Designing a nanobody against ribosomal silencing factor RsfS

A tryptophan, lying on a strand among leucine, isoleucine and methionine side chains, was the landmark of the site studied here on ribosomal silencing factor RsfS from Alphaproteobacteria. All structures and binding outcomes below were predictions, unsupported by any affinity measurement.

Target sequence: MKNNKISHKNKNDLILNTIVEKTLDVGKAENIISISLNGKSSIADHMIIASGTSARHVSALANQLSRKLKKEGYTILSIQGQSEANWVLVDAGDVIIHLFRPEVRDFYNLDKMWLTPQDGIEI

Starting nanobody, a VHH of 119 residues: QVQLVESGGGLVQAGGSLRLSCAASGSDYIILVEGWYRQAPGKQRELVATIFIDGIINYADSVKGRFTISRDNAKNTVYLQMNSLKPEDTAVYYCRHSIYTRGGTSAYWGQGTQVTVSS

This is the structural model for those sequences.
């Protein structure tokens, strides 16, 4: 039998983006921004970027997001950077989420040290 | 898998302008940070400008007000507009991007393009 009953992929993508934004808002994330990846990447539809107020808060946001998405039936492909929680990347397939600490400017300058942070984003 | 190709370098008189381009090829990636670096003979490679996925832009102090980084999302290309060029800007310019490929985050470098500013 064909998978025609899942033809509402466009609606599922909008629902995923909405679930992520609402989960981050409920978790008190700051400066939530949604960026369309149309024309930028073939692997996802949206990038959502938000800040937590501390590494602990960033880690909590990532956990809350992971639990909510799994409960709603979405697959999380990877979570990177959660041990240090300076920059956490959550790959939910069609939506990629980045969670930052407020002092992430030092993290943005990691090029001066090396490309792979010791406790940052990794496989 | 991902290749970065710079173009737009050349010889220009002091006070002139050049526009560098960096085109990213391939698929199945997300660019997190786009950047331009330069290396003059006998010197260490130095940051010129970066643009992050959230739109935050940083410039080296030596180029602020003269250089502008921008991107064209439809062409997967980042630009460096270089105005009011000085002989001290003479260097090989490299684009370098931090890229997520679902196997992890890595930096990718172009092969470089020569910029020579004559006095």
């Amino acid at each position: 039998m064909k998978n025609n009953k899942i033809s509402h992929k466009n609606k599922n993508d909008l629902i995923l983006n909405t679930i992520v934004e609402k989960t981050l808002d409920v978790g008190k994330a700051e400066n939530i921004i949604s960026i369309s990846l149309n024309g930028k990447s073939s692997i996802a539809d949206h990038m959502i970027i938000a800040s937590g107020t501390s590494a602990r808060h960033v880690s909590a946001l990532a956990n809350q997001l992971s639990r909510k998405l799994k409960k709603e039936g979405y697959t999380i492909l990877s979570i990177q950077g959660q041990s240090e929680a300076n920059w956490v990347l959550v790959d939910a397939g069609d939506v990629i989420i980045h969670l930052f600490r407020p002092e992430v400017r030092d993290f943005y300058n990691l090029d001066k040290m090396w490309l792979t942070p010791q406790d940052g984003i990794e496989i | 898998q991902v290749q970065l190709v710079e173009s737009g370098g050349g010889l220009v008189q002091a006070g002139g302008s050049l526009r560098l381009s960096c085109a990213a090829s391939g698929s199945d990636y997300i660019i997190l940070v786009e950047g331009w670096y330069r290396q003059a003979p006998g010197k260490q490679r130095e940051l010129v400008a970066t643009i992050f996925i959230d739109g935050i832009i940083n410039y080296a102090d030596s180029v602020k007000g003269r250089f502008t980084i921008s991107r064209d999302n439809a062409k997967n290309t980042v630009y460096l507009q270089m105005n009011s060029l000085k002989p001290e800007d003479t260097a090989v310019y490299y684009c370098r991007h931090s890229i997520y490929t679902r196997g992890g985050t890595s930096a990718y470098w172009g092969q470089g393009t020569q910029v020579t500013v004559s006095s």

Residues were numbered sequentially along each chain, not by an antibody scheme. Each round edited the best binder so far, the incumbent, and was judged against it.

Round 1. The first variant carried D54E and Y100N, and its predicted affinity fell far below the incumbent's. In CDR3, Y100 had hydrogen-bonded to target S78 and D91 and rested against L89 and D91, whereas D54 in CDR2 only grazed the target. The variant could not be placed reliably. Asparagine lacks tyrosine's reach and ring, a plausible cause, although the edits were not separated.

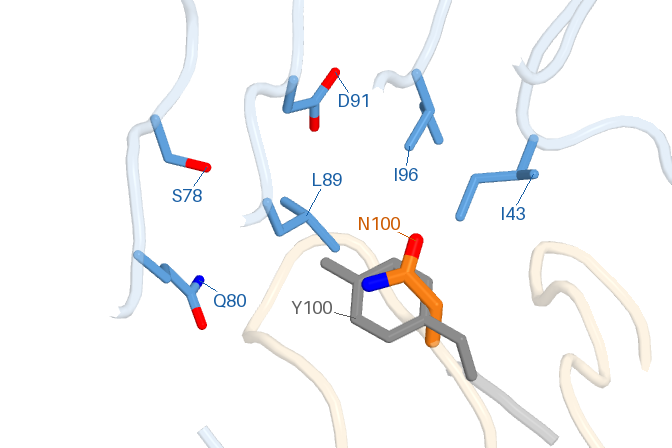
Y100N near target S78, L89 and D91, with the old side chain gray, the new one orange and target residues blue. The close-ups each come from a single predicted structure, whose polar contacts are dashed; the discussion ignores those that don't recur across predictions.

Round 2. Y100M alone gave what was likely a far poorer binder, again with no dependable pose. Methionine is hydrophobic but has no hydroxyl to offer target S78 or D91, suggesting that nonpolar bulk was insufficient here.

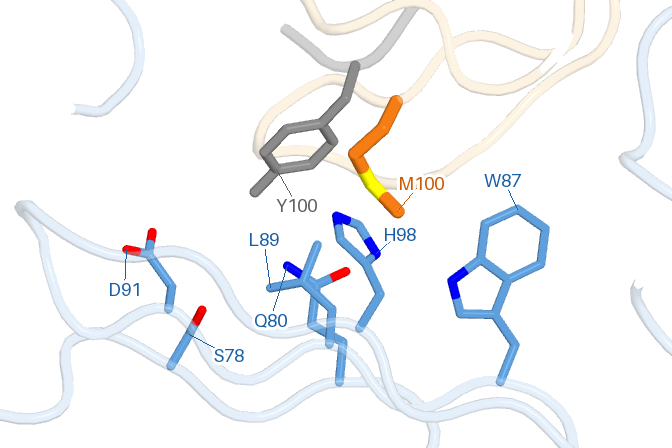
Y100M beside target S78, L89 and D91.

Round 3. The R102S variant was predicted to lose much of its affinity. This CDR3 arginine had formed a salt bridge with target D91, hydrogen-bonded to the backbone of I43 and G93, and lain against I43 and L77. The variant's placement was uncertain, but a short, neutral serine presumably could not sustain that network.

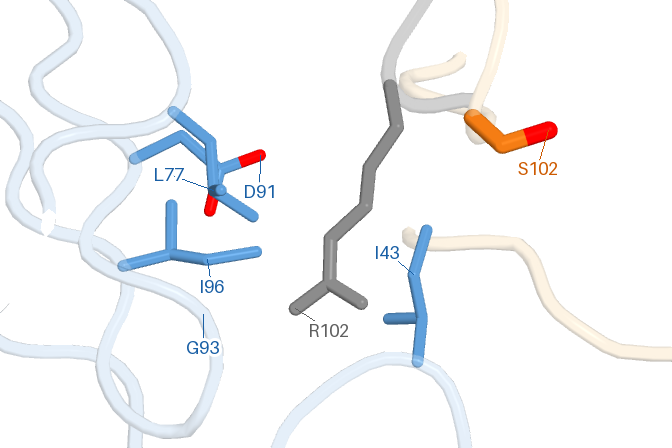
R102S with target I43, L77, D91 and G93.

Round 4. F52H was classed by prediction as affinity-lowering. F52 in CDR2 had leaned on target Y108, and no trustworthy pose emerged with histidine. The smaller, more polar ring may have been a poorer partner for nonpolar packing.

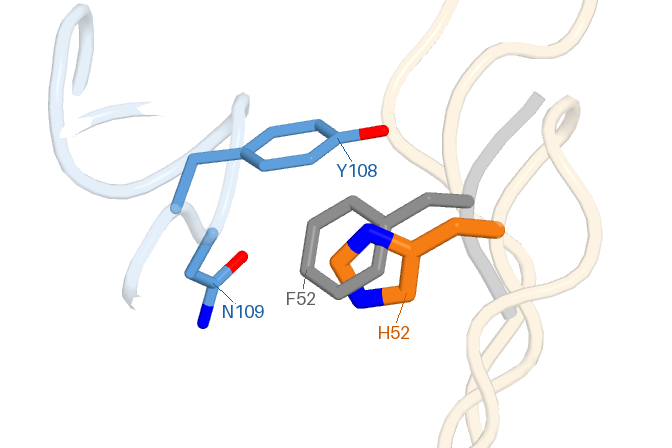
F52H next to target Y108 and N109.

Round 5. The form carrying L32R and Y100I performed far worse than the incumbent in the modelling, and its position was unresolved. L32 in CDR1 had touched target W87. Either a charge beside that ring or the loss of Y100's hydrogen bonds to target D91 and S78 could have been responsible.

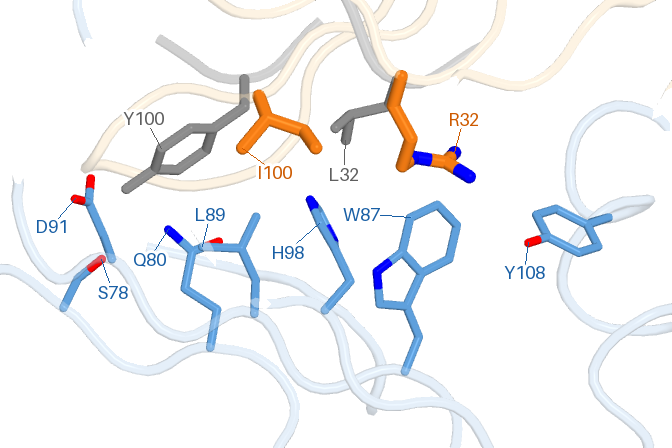
Y100I and L32R, laid onto the earlier pose, near target W87, L89 and D91.

Round 6. G104I made the predicted interaction neither stronger nor weaker. Like the glycine it replaced in CDR3, isoleucine only brushed target Q80, so its bulk apparently found little use. The pose shifted and binder F52 reached target L110, but the incumbent stood.

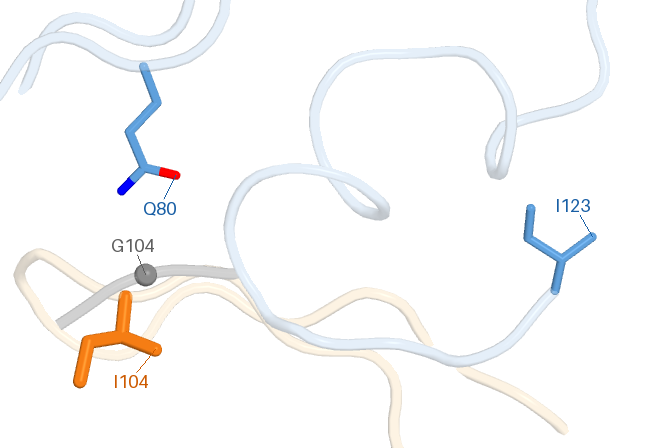
G104I with target Q80 and I123.

Round 7. With I30P and L32F, both in CDR1, computed affinity was greatly lowered. I30 had nestled against target I43, M47 and I96, and L32 against W87. Proline may have distorted the loop, or phenylalanine crowded the tryptophan; without a reliable pose or separate variants, the cause stayed open.

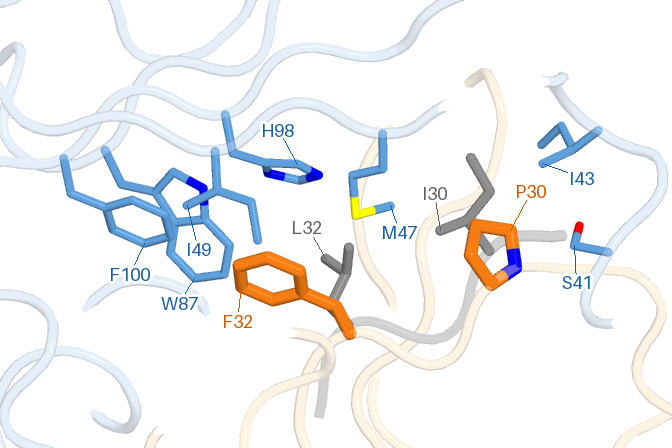
I30P and L32F among target I43, M47 and W87.

Round 8. F52M with R96Y was likely on par with the incumbent. In a shifted pose, M52 met target R105 instead of Y108. Binder position 96, in CDR3, traded its salt bridge with target D111 for packing on W114 and hydrogen bonds to the backbone of M113 and W114. Gains and losses seemed to cancel, and neither edit was kept.

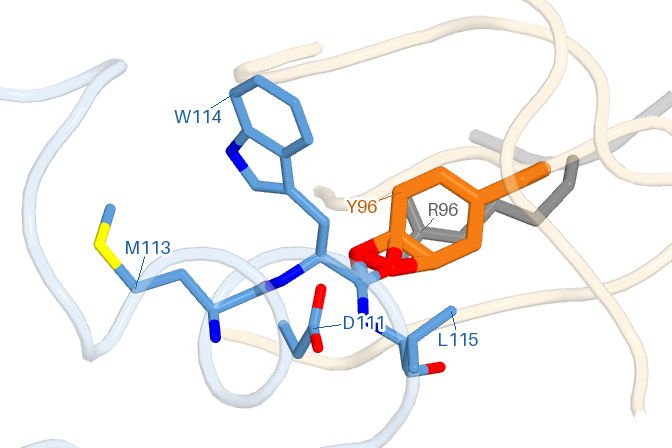
R96Y near target D111, M113 and W114.

Round 9. The variant with F52Y and Y100K was expected to lose affinity, and could not be positioned with confidence. Lysine might have paired with target D91, but lacked the ring that had covered L89. The hydroxyl added at binder position 52, formerly against target Y108, could also have contributed.

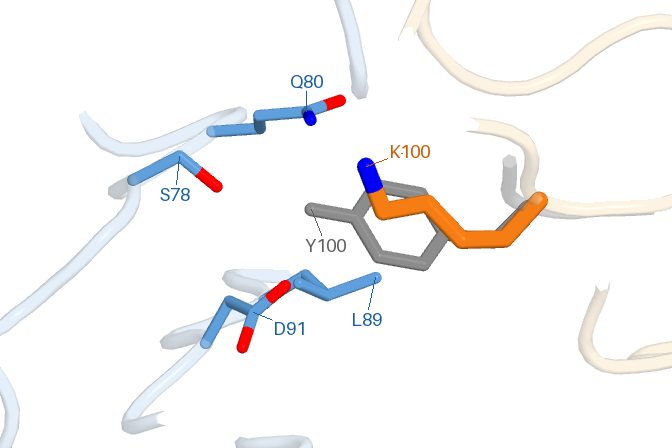
Y100K, laid onto the earlier pose, with target S78, L89 and D91.

Round 10. I56Y was predicted to be affinity-enhancing and became the incumbent. I56 in CDR2 had made no lasting contact, whereas tyrosine lay against target R105 and D106 and hydrogen-bonded to D106. A long ring with a polar tip plausibly suited this charged helix. As the pose adjusted, binder F52 gained target W87 and L110, while binder L32 left W87.

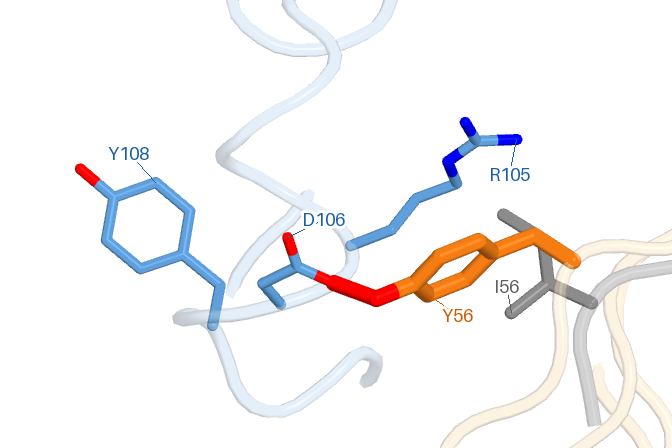
I56Y beside target R105, D106 and Y108.

Round 11. The form with F52L and T105I fared worse than the new incumbent in prediction. F52 had been lodged against target W87, R105 and L110, but leucine held no stable contact. In CDR3, T105I exchanged a hydrogen bond to target Q80 for broader packing on L89, W114, I121 and I123. The pose moved, and binder Y56 lost its bond to target D106. Removing the ring was the likelier cause, though it was not isolated.

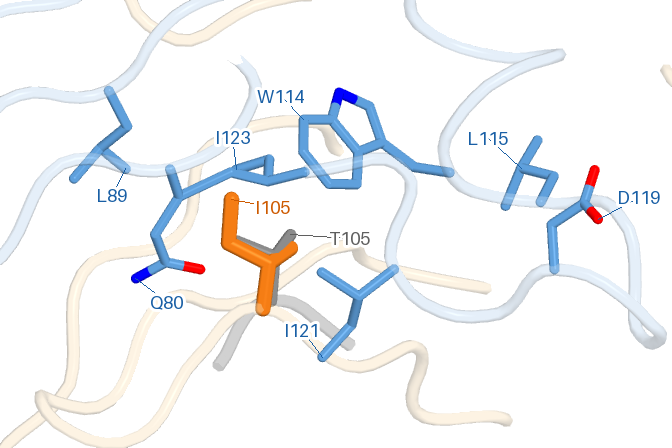
T105I among target Q80, L89, W114, I121 and I123.

Round 12. Y56K with Y100H made the predicted interaction far weaker, leaving no credible pose. Lysine put a positive charge where tyrosine had lain against target R105 and D106, and histidine was perhaps too short to reproduce Y100's bonds to target D91 and S78. Either could have mattered.

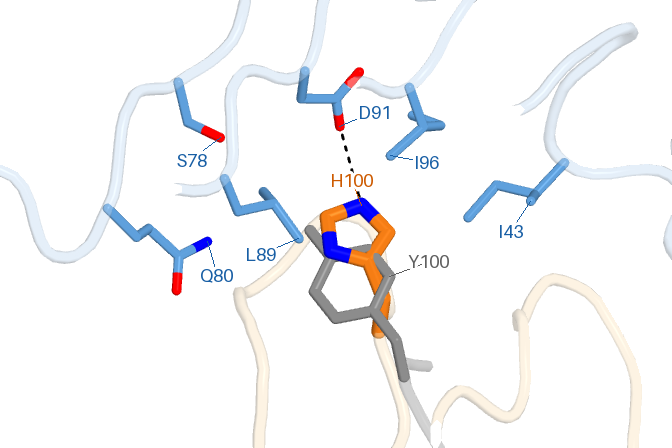
Y100H near target S78, L89 and D91.

Round 13. With G104Y, modelled affinity was neither raised nor lowered, and the edit was dropped. Tyrosine, like glycine, scarcely reached target Q80, consistent with a position at the rim. The backbone of binder G103 gained a hydrogen bond to Q80, while binder Y100 lost its bond to target S78.

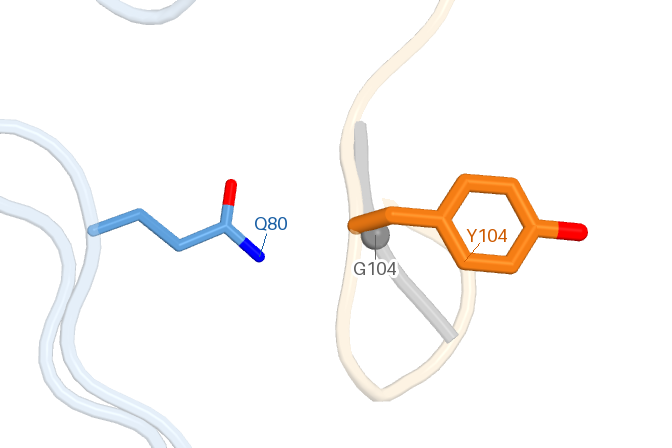
G104Y beside target Q80.

Round 14. Y29S with S98R likely bound about as well as the incumbent, and was not retained. In CDR3, R98 reached target W114, where serine had made no consistent contact. In CDR1, position 29 lost its backbone hydrogen bond to target S41. Other hydrogen bonds came and went as the pose shifted, apparently without net benefit.

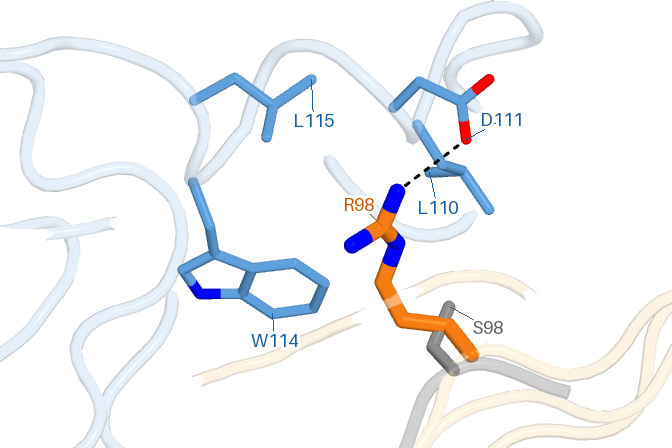
S98R with target L110, D111 and W114.

Round 15. The variant with I30M and A107P was predicted to gain affinity, and both edits were carried forward. M30 kept isoleucine's contacts with target L37, I43, M47 and I96 and added H98, perhaps because a longer, flexible chain fitted this hydrophobic patch better. Position 107 in CDR3 barely met the target before or after. In the shifted pose, binder L32 and I53 gained target W87, and binder Y100 lost its bond to target S78. Neither edit could be credited alone.

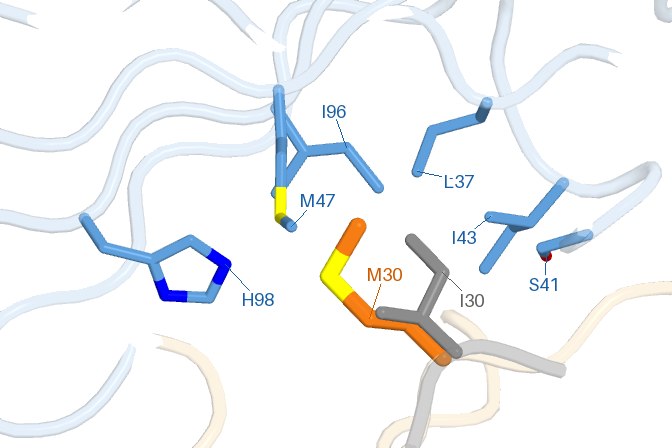
I30M among target L37, I43, M47, I96 and H98.

Round 16. Y100R was classed by prediction as strongly affinity-lowering. Tyrosine had hydrogen-bonded to target D91 while contacting I43, Q80, L89 and I96. In a different pose, arginine formed a salt bridge with D91 and bonded to the backbone of I43 and G93, the partners binder R102 had used at the start. Charge pairing apparently could not replace the ring's packing.

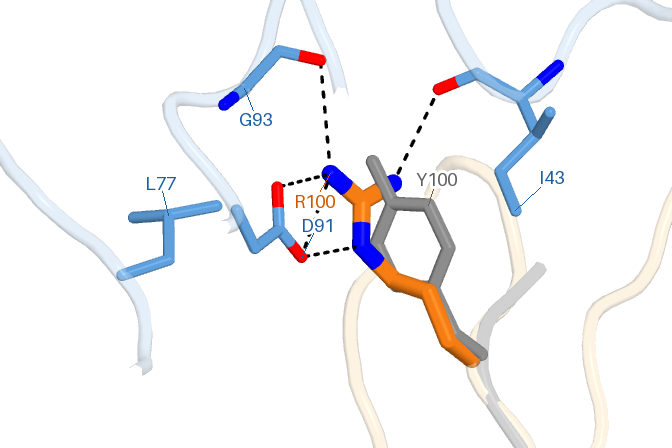
Y100R, with the old binder laid onto the new pose, near target I43, D91 and G93.

Round 17. The form with G104N and T105I performed better than the incumbent in the modelling and replaced it. T105 had only skimmed the target in this background, whereas I105 settled against target Q80 and W114. N104 remained marginal, although the backbone of binder G103 gained a hydrogen bond to target Q80. The added nonpolar contact was a plausible explanation, but T105I was never tested alone and had accompanied a decline in round 11.

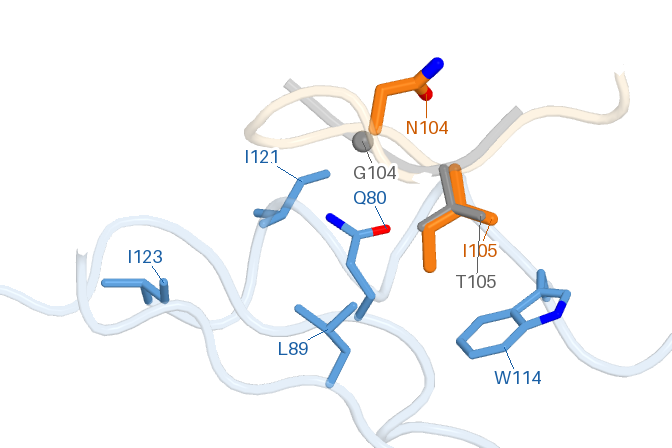
T105I and G104N near target Q80, L89 and W114.

The best design overall came from round 17 and carried I30M, I56Y, G104N, T105I and A107P. It was predicted to bind far better than the starting nanobody, with moderate confidence in its interface.

Final sequence: QVQLVESGGGLVQAGGSLRLSCAASGSDYMILVEGWYRQAPGKQRELVATIFIDGYINYADSVKGRFTISRDNAKNTVYLQMNSLKPEDTAVYYCRHSIYTRGNISPYWGQGTQVTVSS

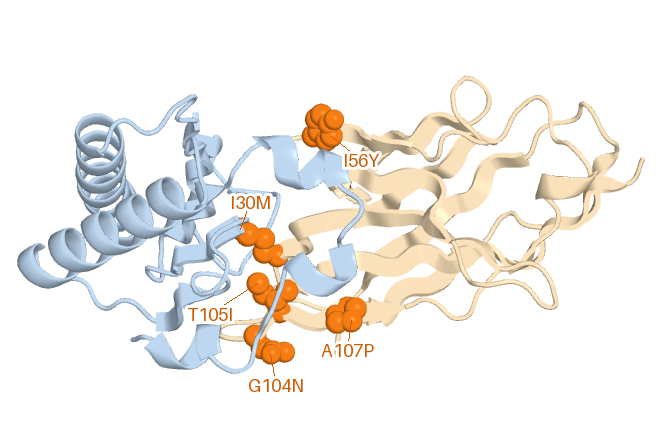
The final complex, with the target pale blue, the binder pale orange and side chains that differ from the start shown as orange spheres.

Above all, the predictions favored two binder residues converging on target D91: tyrosine at position 100, combining a hydrogen bond with packing on target L89 and I96, and arginine at 102, supplying a salt bridge. They also favored phenylalanine at 52 against target W87 and L110, and tyrosine at 56 along target R105 and D106. With less certainty, since the edits came in pairs, they favored methionine at 30 against target I43, M47 and I96, leucine at 32 beside target W87, and isoleucine at 105 against target W114. Bulk at binder position 104 brought no predicted benefit. The changes to avoid were replacement of binder Y100, which fared worse in every variant tried, shortening of R102, histidine at 52 and, tentatively, leucine at 52 or proline at 30.